# Antibody Fv variants against an Enterobacterales DNA-binding protein

The target was a DNA-binding protein from Enterobacterales, possibly a single domain of it: MISRKSDWHPADIIAALRKRGTTLAAISRQAGLSSSTLANALSRPWPKGEKIIADFLGVAPSEIWPSRYFHPETGELLERKIRDKTNN

The starting Fv, numbered sequentially along each chain: VH: QVQLVQSGAEVKKPGASVKVSCKAFGYTFDSYQIHWVRQAPGQGLEWVGWILPLIAYTNYAQKFQGRVTMTRDTSISTAYMELSRLRSDDTAVYYCARNLYGRIAMAIWGQGTMVTVSS VL: DIQMTQSPSSVSASVGDRVTIACRASESITKGLNWYQQRPGKAPQLLIYAASSLQSGVPSRFSGSGSGTDFTLTINSLQPEDFATYYCQQDYEVPFTFGGGTKLEIK

A model of the two together, with the target as the first chain:
């Protein structure tokens, strides 16, 4: 039996970004996207958008969205998280 | 090996500007944050600000707002901090530091750049 | 801004002693607290992140605890190489402020 944390509520993500001095709209524009585009990461899987948000929050994307990163059977992290390790 | 290498010591007069560089080695530059922290002689650590190189996002501590600019050049994996209108109390060692993967905590530090402002 | 207050500002202790250093945040930072060691003439080095997680390569005699506003760094069985200044830092919200530091002197 593997205990799983829930994904962060979108409101908590937004509040945490404001504590880092930014907003989703501001980050989205800084990334060269429309002001509304980064918000799509809140509603559906999008690795690049998730990484941008996670960098501001200072946590791994899998801490924000466990449902997107843990294997449903074993509870282990999926390989996608390790793309930013030192070997890359 | 992951490391940050900073530019050499600078001596400046009050009113001048200084630009310190921080070159990254051994990792994907765009995947990590770069923080700038300073330490006046005999004093503690003071966070100046950060840059997220992927999108060039910056945030500065209030006391530096209007005097500091942080930039980067991704083609040479280098971050910069420029401090203008220098005064004697800006005399300090300036460090760049990279975060720990998945955290804000600063795991990799440059060697520091001494900036001396003397009248 | 969140102010970080460290105490004591300095401490002298003998090899083998247990030393504790306190850090207090002016408002709750949950577990968003890091500890750094700075030896004389050197850049700081990360010891502990997320209040209690030990950085890779750091000896197990170092430990951190706390949540909210009150945090502690503990060094069990103090060694000569632990002579350094220790800083806490909150990473809960910008600006990511540091405590004033604690200088540890070995008798």
């Amino acid at each position: 039996m593997i205990s799983r944390k829930s994904d962060w509520h979108p409101a908590d993500i937004i509040a945490a970004l404001r504590k880092r001095g930014t907003t989703l709209a501001a980050i989205s524009r800084q990334a060269g996207l429309s002001s509304s585009t980064l918000a799509n990461a809140l509603s559906r899987p999008w690795p690049k958008g998730e990484k941008i948000i996670a960098d501001f929050l200072g946590v791994a994307p899998s801490e924000i969205w466990p449902s997107r990163y843990f294997h449903p059977e074993t509870g282990e992290l999926l390989e996608r998280k390790i793309r930013d390790k030192t070997n890359n | 090996q992951v490391q940050l290498v900073q530019s050499g010591a600078e001596v400046k007069k009050p009113g001048a500007s200084v630009k310190v560089s921080c070159k990254a080695f051994g990792y994907t530059f765009d995947s990590y944050q770069i923080h700038w922290v300073r330490q006046a002689p005999g004093q503690g650590l003071e966070w100046v600000g950060w840059i997220l190189p992927l999108i060039a996002y910056t945030n500065y501590a209030q006391k530096f707002q209007g005097r500091v600019t942080m930039t980067r050049d991704t083609s040479i994996s280098t971050a910069y901090m420029e401090l203008s209108r220098l005064r004697s109390d800006d005399t300090a060692v300036y460090y760049c530091a990279r975060n720990l993967y998945g955290r804000i905590a600063m795991a990799i530090w440059g060697q520091g750049t001494m900036v001396t402002v003397s009248s | 801004d969140i102010q970080m207050t460290q105490s004591p500002s300095s401490v002298s202790a003998s090899v083998g002693d247990r030393v504790t250093i306190a850090c207090r945040a002016s408002e709750s930072i949950t577990k968003g607290l890091n500890w750094y060691q700075q030896r004389p003439g050197k850049a700081p080095q990360l010891l502990i992140y997320a209040a209690s997680s030990l950085q890779s390569g750091v000896p197990s005699r170092f430990s951190g605890s706390g949540s909210g506003t009150d945090f502690t760094l503990t060094i069990n069985s103090l060694q000569p190489e632990d002579f350094a200044t220790y800083y806490c830092q909150q990473d809960y919200e910008v600006p990511f402020t540091f405590g004033g530091g604690t200088k540890l002197e070995i008798k």

All structures were predicted, and each replacement's effect was judged from the modelled interface rather than measured.

## 1. VH Y101H

VH Y101, in CDR-H3, lay against target K81 and D84. With histidine there, predicted affinity fell, and the starting Fv remained the current lead. No reliable pose emerged, though the smaller ring may have covered those residues less well.

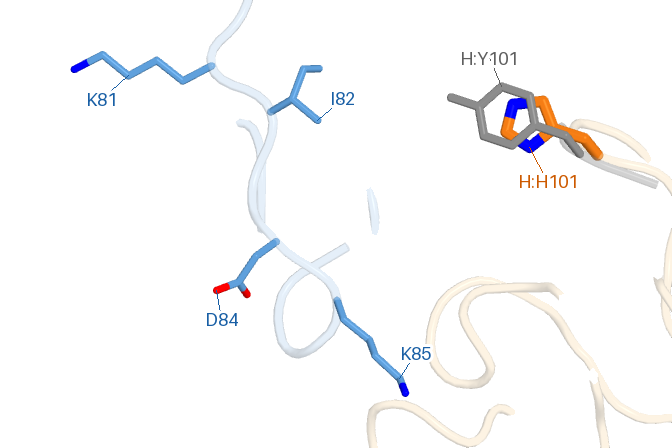
VH Y101H near target K81 and D84, with the old side chain gray, the new one orange and target residues blue. The close-ups each come from a single predicted structure, whose polar contacts are dashed; some don't hold up in repeat predictions, and the text doesn't count them.

## 2. VH L52I

In CDR-H2, VH L52 rested on the target's helical residues D55 and F56. Isoleucine left computed binding about the same and was not kept. It touched only F56, suggesting that leucine's contact with D55 contributed little.

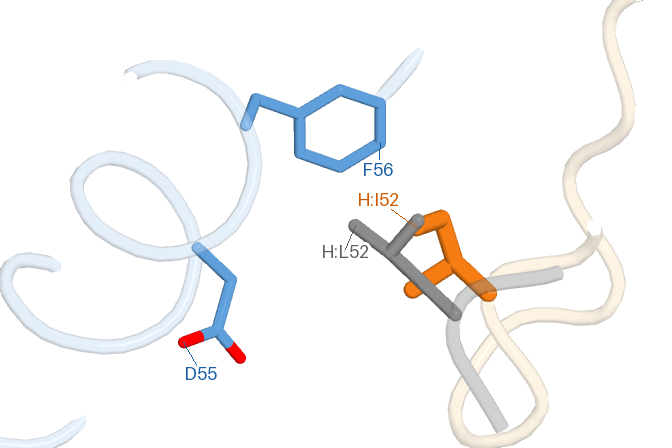
VH L52I beside target D55 and F56.

## 3. VL G32R

VL G32, in CDR-L1, had no consistent target contact. Predicted affinity rose with arginine, making this variant the current lead.

The arginine hydrogen-bonded to the backbone of target L57. The pose shifted, costing VH Q33 its bond to the target D55 backbone and VH I55 its contacts with target Q30. The added reach apparently outweighed those losses and the nearby positive charge of target R20.

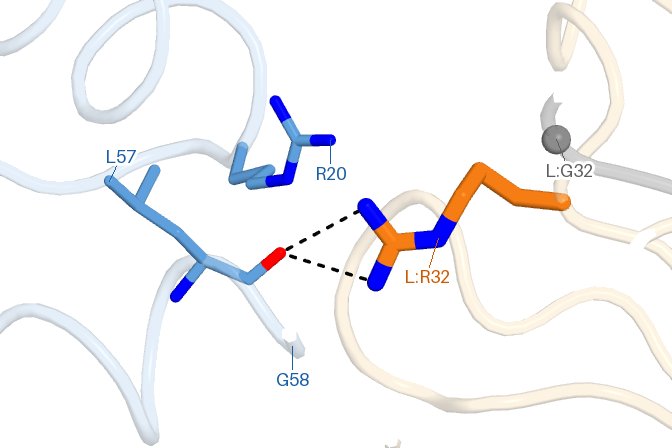
VL G32R with target R20, L57 and G58.

## 4. VL E93W

VL E93, in CDR-L3, only grazed target K19. Tryptophan was expected to help and was carried forward. In a shifted pose, it hydrogen-bonded to the target R20 backbone and lay against R20, T22 and F56, probably burying more surface with its large ring.

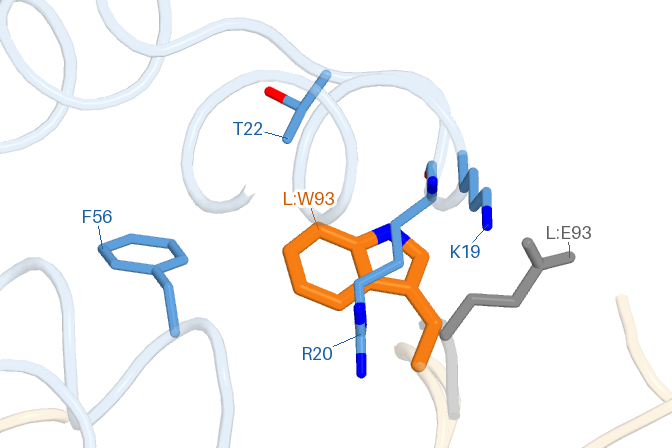
VL E93W among target K19, R20, T22 and F56.

## 5. VH L52Y

VH L52 still sat on target D55 and F56. Computed binding went down sharply with tyrosine, so the current lead stood.

Tyrosine kept both contacts, reached target I52 and hydrogen-bonded to D55. The pose moved, however: VH Q33 switched its bond to the D55 backbone, VH L54 left target K51, and VL Y92 stopped packing against target R20. Other contacts formed, so the size of the drop has no clear explanation.

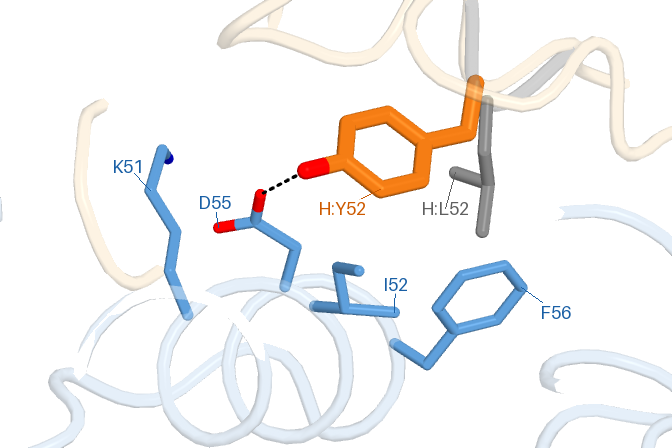
VH L52Y near target I52, D55 and F56, with the old binder overlaid on the new pose.

## 6. VH Q33F, L52Y and I104L

VH Q33 in CDR-H1 hydrogen-bonded to target D55, VH L52 touched D55 and F56, and VH I104 in CDR-H3 touched target G58. With all three replaced, predicted affinity rose, and this variant became the current lead.

VH F33 and Y52 both covered D55 and F56, Y52 hydrogen-bonded to D55, and L104 stayed on G58. As the pose shifted, VH L54 moved from target K51 to I52, and VH I55 regained target Q30. Tyrosine may have fitted better once glutamine no longer competed for D55, but the effects of F33 and L104 were not separated.

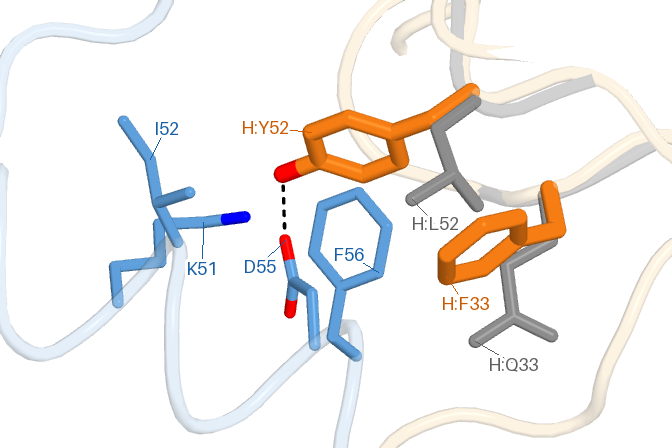
VH L52Y and Q33F by target D55 and F56, with the old binder overlaid on the new pose.

## 7. VH Y52T and L104R

VH Y52 contacted target D55 and F56, while VH L104 met target G58. The pair of replacements was expected to hurt badly and was dropped. The pose was uncertain. Threonine may have been too short to reach D55, or arginine may have been repelled by target R20.

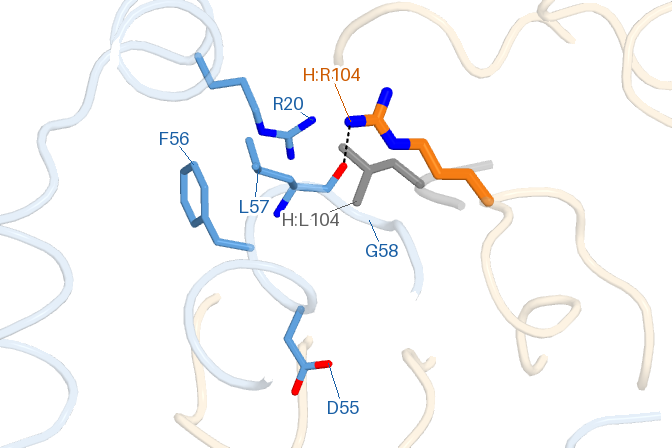
VH L104R with target R20, F56 and G58.

## 8. VH Y52L

This replacement restored leucine where VH Y52 hydrogen-bonded to target D55 and covered F56. Predicted affinity fell steeply, and tyrosine stayed. The complex could not be modelled reliably. Leucine had been much preferred in variant 5, so the best residue here evidently depended on VH positions 33, 104 or both.

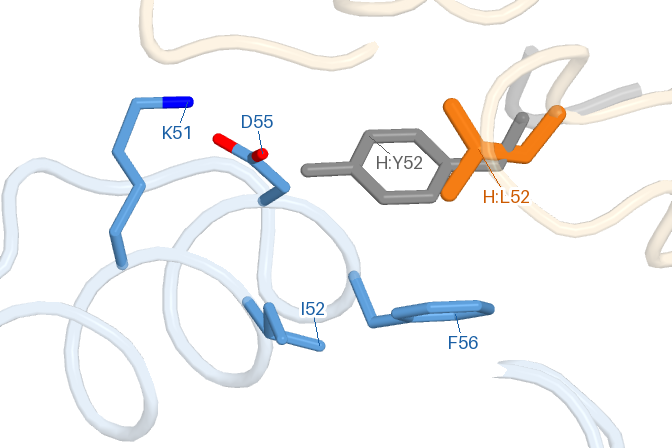
VH Y52L facing target K51, I52, D55 and F56.

## 9. VH Y52R and VL Y92Q

VH Y52 engaged target D55 and F56. VL Y92, in CDR-L3, leaned on and hydrogen-bonded to target K19, while its backbone bonded to target R20. Computed binding went far down, and neither replacement was kept. No dependable pose showed why, though losing either aromatic ring could have loosened the packing.

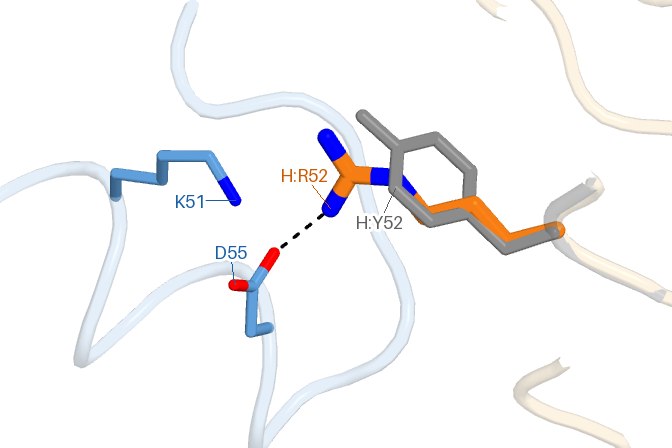
VH Y52R near target K51 and D55, with the old binder overlaid on the new pose.

## 10. VH F33L, VL R32K and VL W93I

VH F33 covered target D55 and F56, and VL R32 touched target R20 and bonded to the L57 backbone. VL W93 by now rested only on target K19. Predicted affinity fell, leaving the current lead unchanged.

VH L33 merely brushed D55, VL K32 lost both contacts but remained near the like charge of R20, and VL I93 still met K19. Despite new contacts elsewhere, the shorter side chains at 33 and 32 were plausible causes, though neither was tested alone.

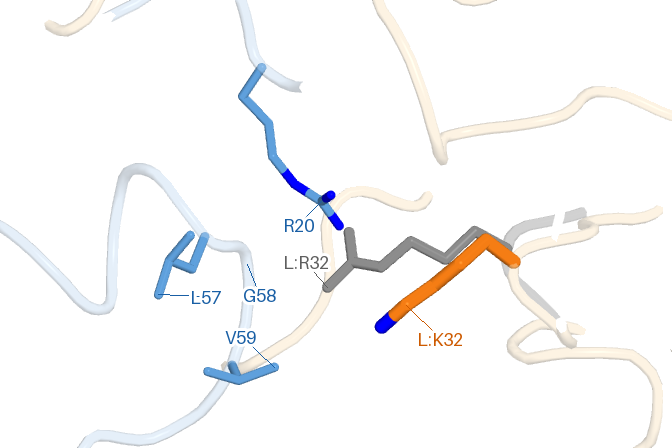
VL R32K beside target R20, L57 and G58.

## 11. VH I55N

VH I55, in CDR-H2, nestled against target I27, Q30 and A31, with its backbone bonded to Q30. Asparagine was expected to hurt greatly and was not retained. Its placement was uncertain, but a polar amide probably suited this largely nonpolar helix face poorly.

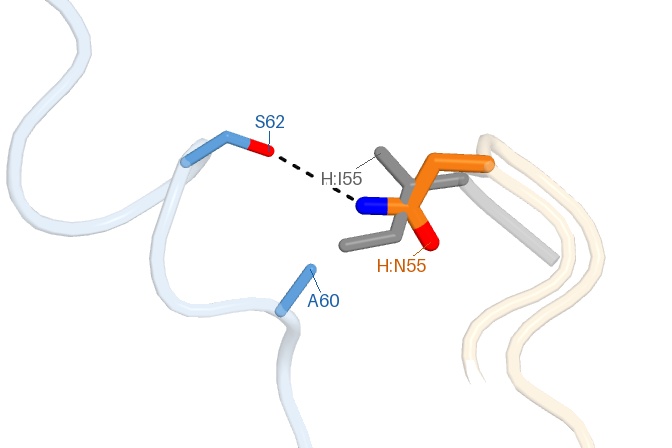
VH I55N with target A60 and S62, the old binder overlaid on the new pose.

## 12. VH L54D and VL W93I

VH L54, in CDR-H2, touched target I52, and VL W93 touched target K19. Computed binding went down heavily, so both replacements were discarded. The pose was unresolved. A charge facing hydrophobic I52 seemed the likelier problem, since W93I had preserved its contact in variant 10.

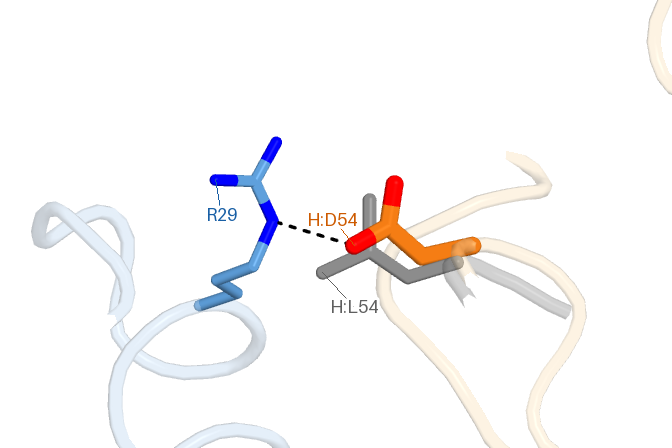
VH L54D with target R29, the old binder overlaid on the new pose.

## 13. VH Y52L, A56G and L104I

VH Y52 met target D55 and F56, the VH A56 backbone in CDR-H2 bonded to target Q30, and VH L104 touched target G58. Predicted affinity fell markedly, and the current lead held. No trustworthy pose resulted. Y52L alone had produced a large drop, so little could be inferred about the other two replacements.

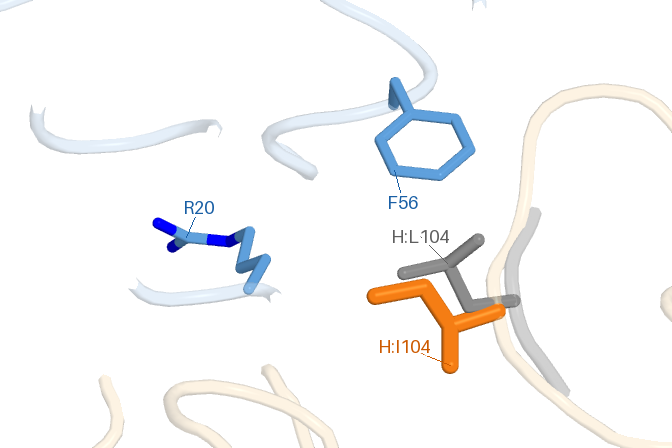
VH L104I near target R20 and F56, with the old binder overlaid on the new pose.

## 14. VH Y52F

VH Y52 set its ring against target D55 and F56 and hydrogen-bonded to D55. With phenylalanine, computed binding went down sharply, and tyrosine was retained. Although the new contacts were uncertain, only the hydroxyl had been removed, pointing to its bond with D55 as important in this background.

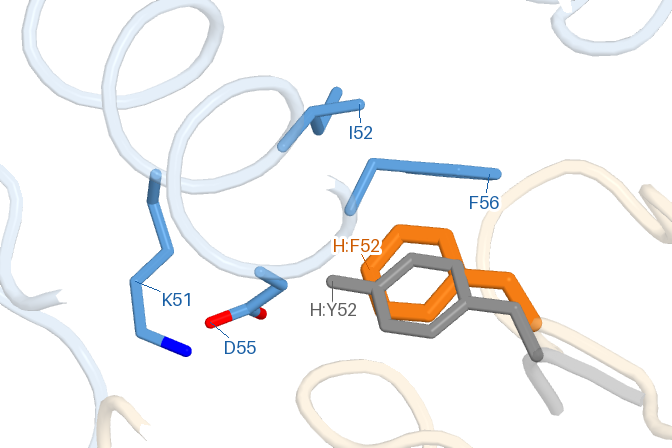
VH Y52F alongside target D55 and F56.

## 15. VH Y52W and VL Y92F

VH Y52 and VL Y92 hydrogen-bonded to target D55 and K19, respectively. Replacing both was expected to hurt severely, and the variant was set aside. Without a reliable pose, either missing hydroxyl or the bulk of tryptophan could have been responsible.

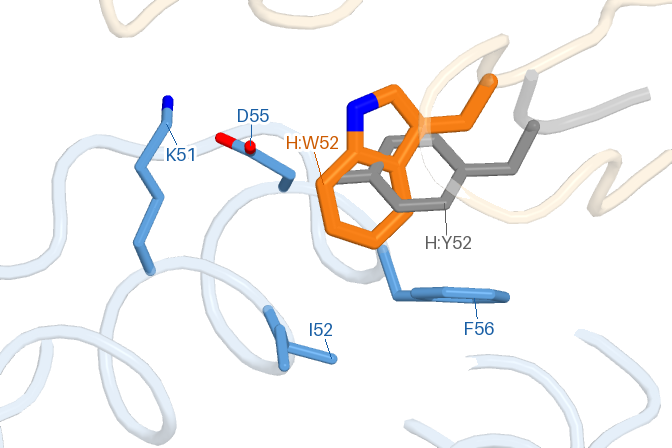
VH Y52W with target K51, I52, D55 and F56.

## 16. VH Y57L and VL W93E

VH Y57, in CDR-H2, hydrogen-bonded to target T22 and lay across T22, A26, I27, Q30 and F56. VL W93 rested on target K19. Predicted affinity rose, and both replacements were kept.

VH L57 held onto I27, Q30 and F56, while the restored VL E93 formed a salt bridge with K19. VH W50 and L104 gained contact with target R20, although VH N59 and VL Y92 lost hydrogen bonds to target G21 and K19. Tryptophan had already lost its contacts from variant 4, so a charge pair may have suited this pose better. Neither replacement could be credited alone.

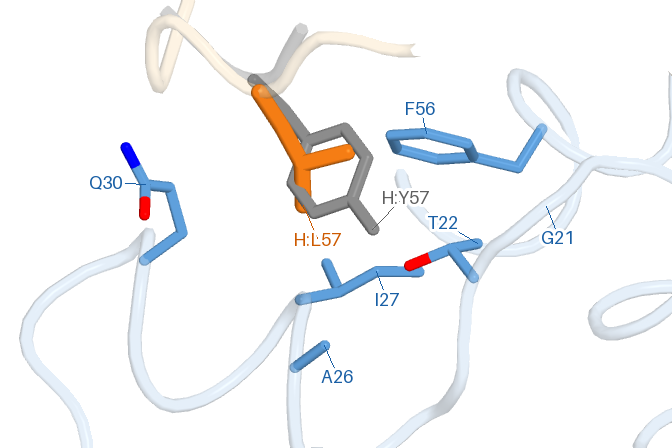
VH Y57L among target T22, I27, Q30 and F56.

## The best design and what this target wants

Variant 16 was best overall, with a confidently modelled interface and predicted affinity far above the start. It carried VH Q33F, L52Y, Y57L and I104L, plus VL G32R.

Its sequence: VH: QVQLVQSGAEVKKPGASVKVSCKAFGYTFDSYFIHWVRQAPGQGLEWVGWIYPLIALTNYAQKFQGRVTMTRDTSISTAYMELSRLRSDDTAVYYCARNLYGRLAMAIWGQGTMVTVSS VL: DIQMTQSPSSVSASVGDRVTIACRASESITKRLNWYQQRPGKAPQLLIYAASSLQSGVPSRFSGSGSGTDFTLTINSLQPEDFATYYCQQDYEVPFTFGGGTKLEIK

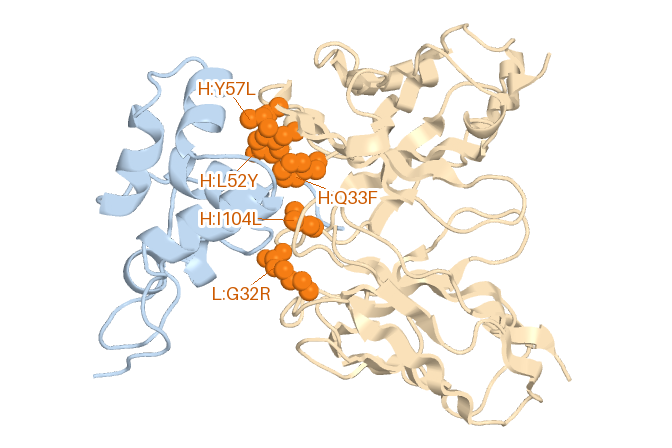
The whole final complex, with the target pale blue, the binder pale orange and side chains differing from the start as orange spheres.

The predictions favored an aromatic pair, VH F33 and Y52, over target D55 and F56, with the tyrosine bonding to D55. Beside it, they favored aliphatic side chains: VH L54 on target I52, and VH I55 and L57 against the helix bearing target I27 and Q30. In CDR-H3, VH Y101 met target D84 and VH L104 touched target R20 and G58. VH R103, never varied, paired with target E63.

In VL, the preferred combination was arginine at 32 reaching the target L57 and G58 backbone, tyrosine at 92 and valine at 94 against target K19 and R20, and glutamate at 93 pairing with K19.

The predictions argued against asparagine at VH 55, histidine at VH 101 and, less directly, a charge at VH 54 or shorter side chains at VH 33 and VL 32. They also disfavored treating VH 52 in isolation: tyrosine was very costly alongside VH Q33 and I104, yet with F33 and L104 in the current lead, every variant that removed it had much lower predicted affinity.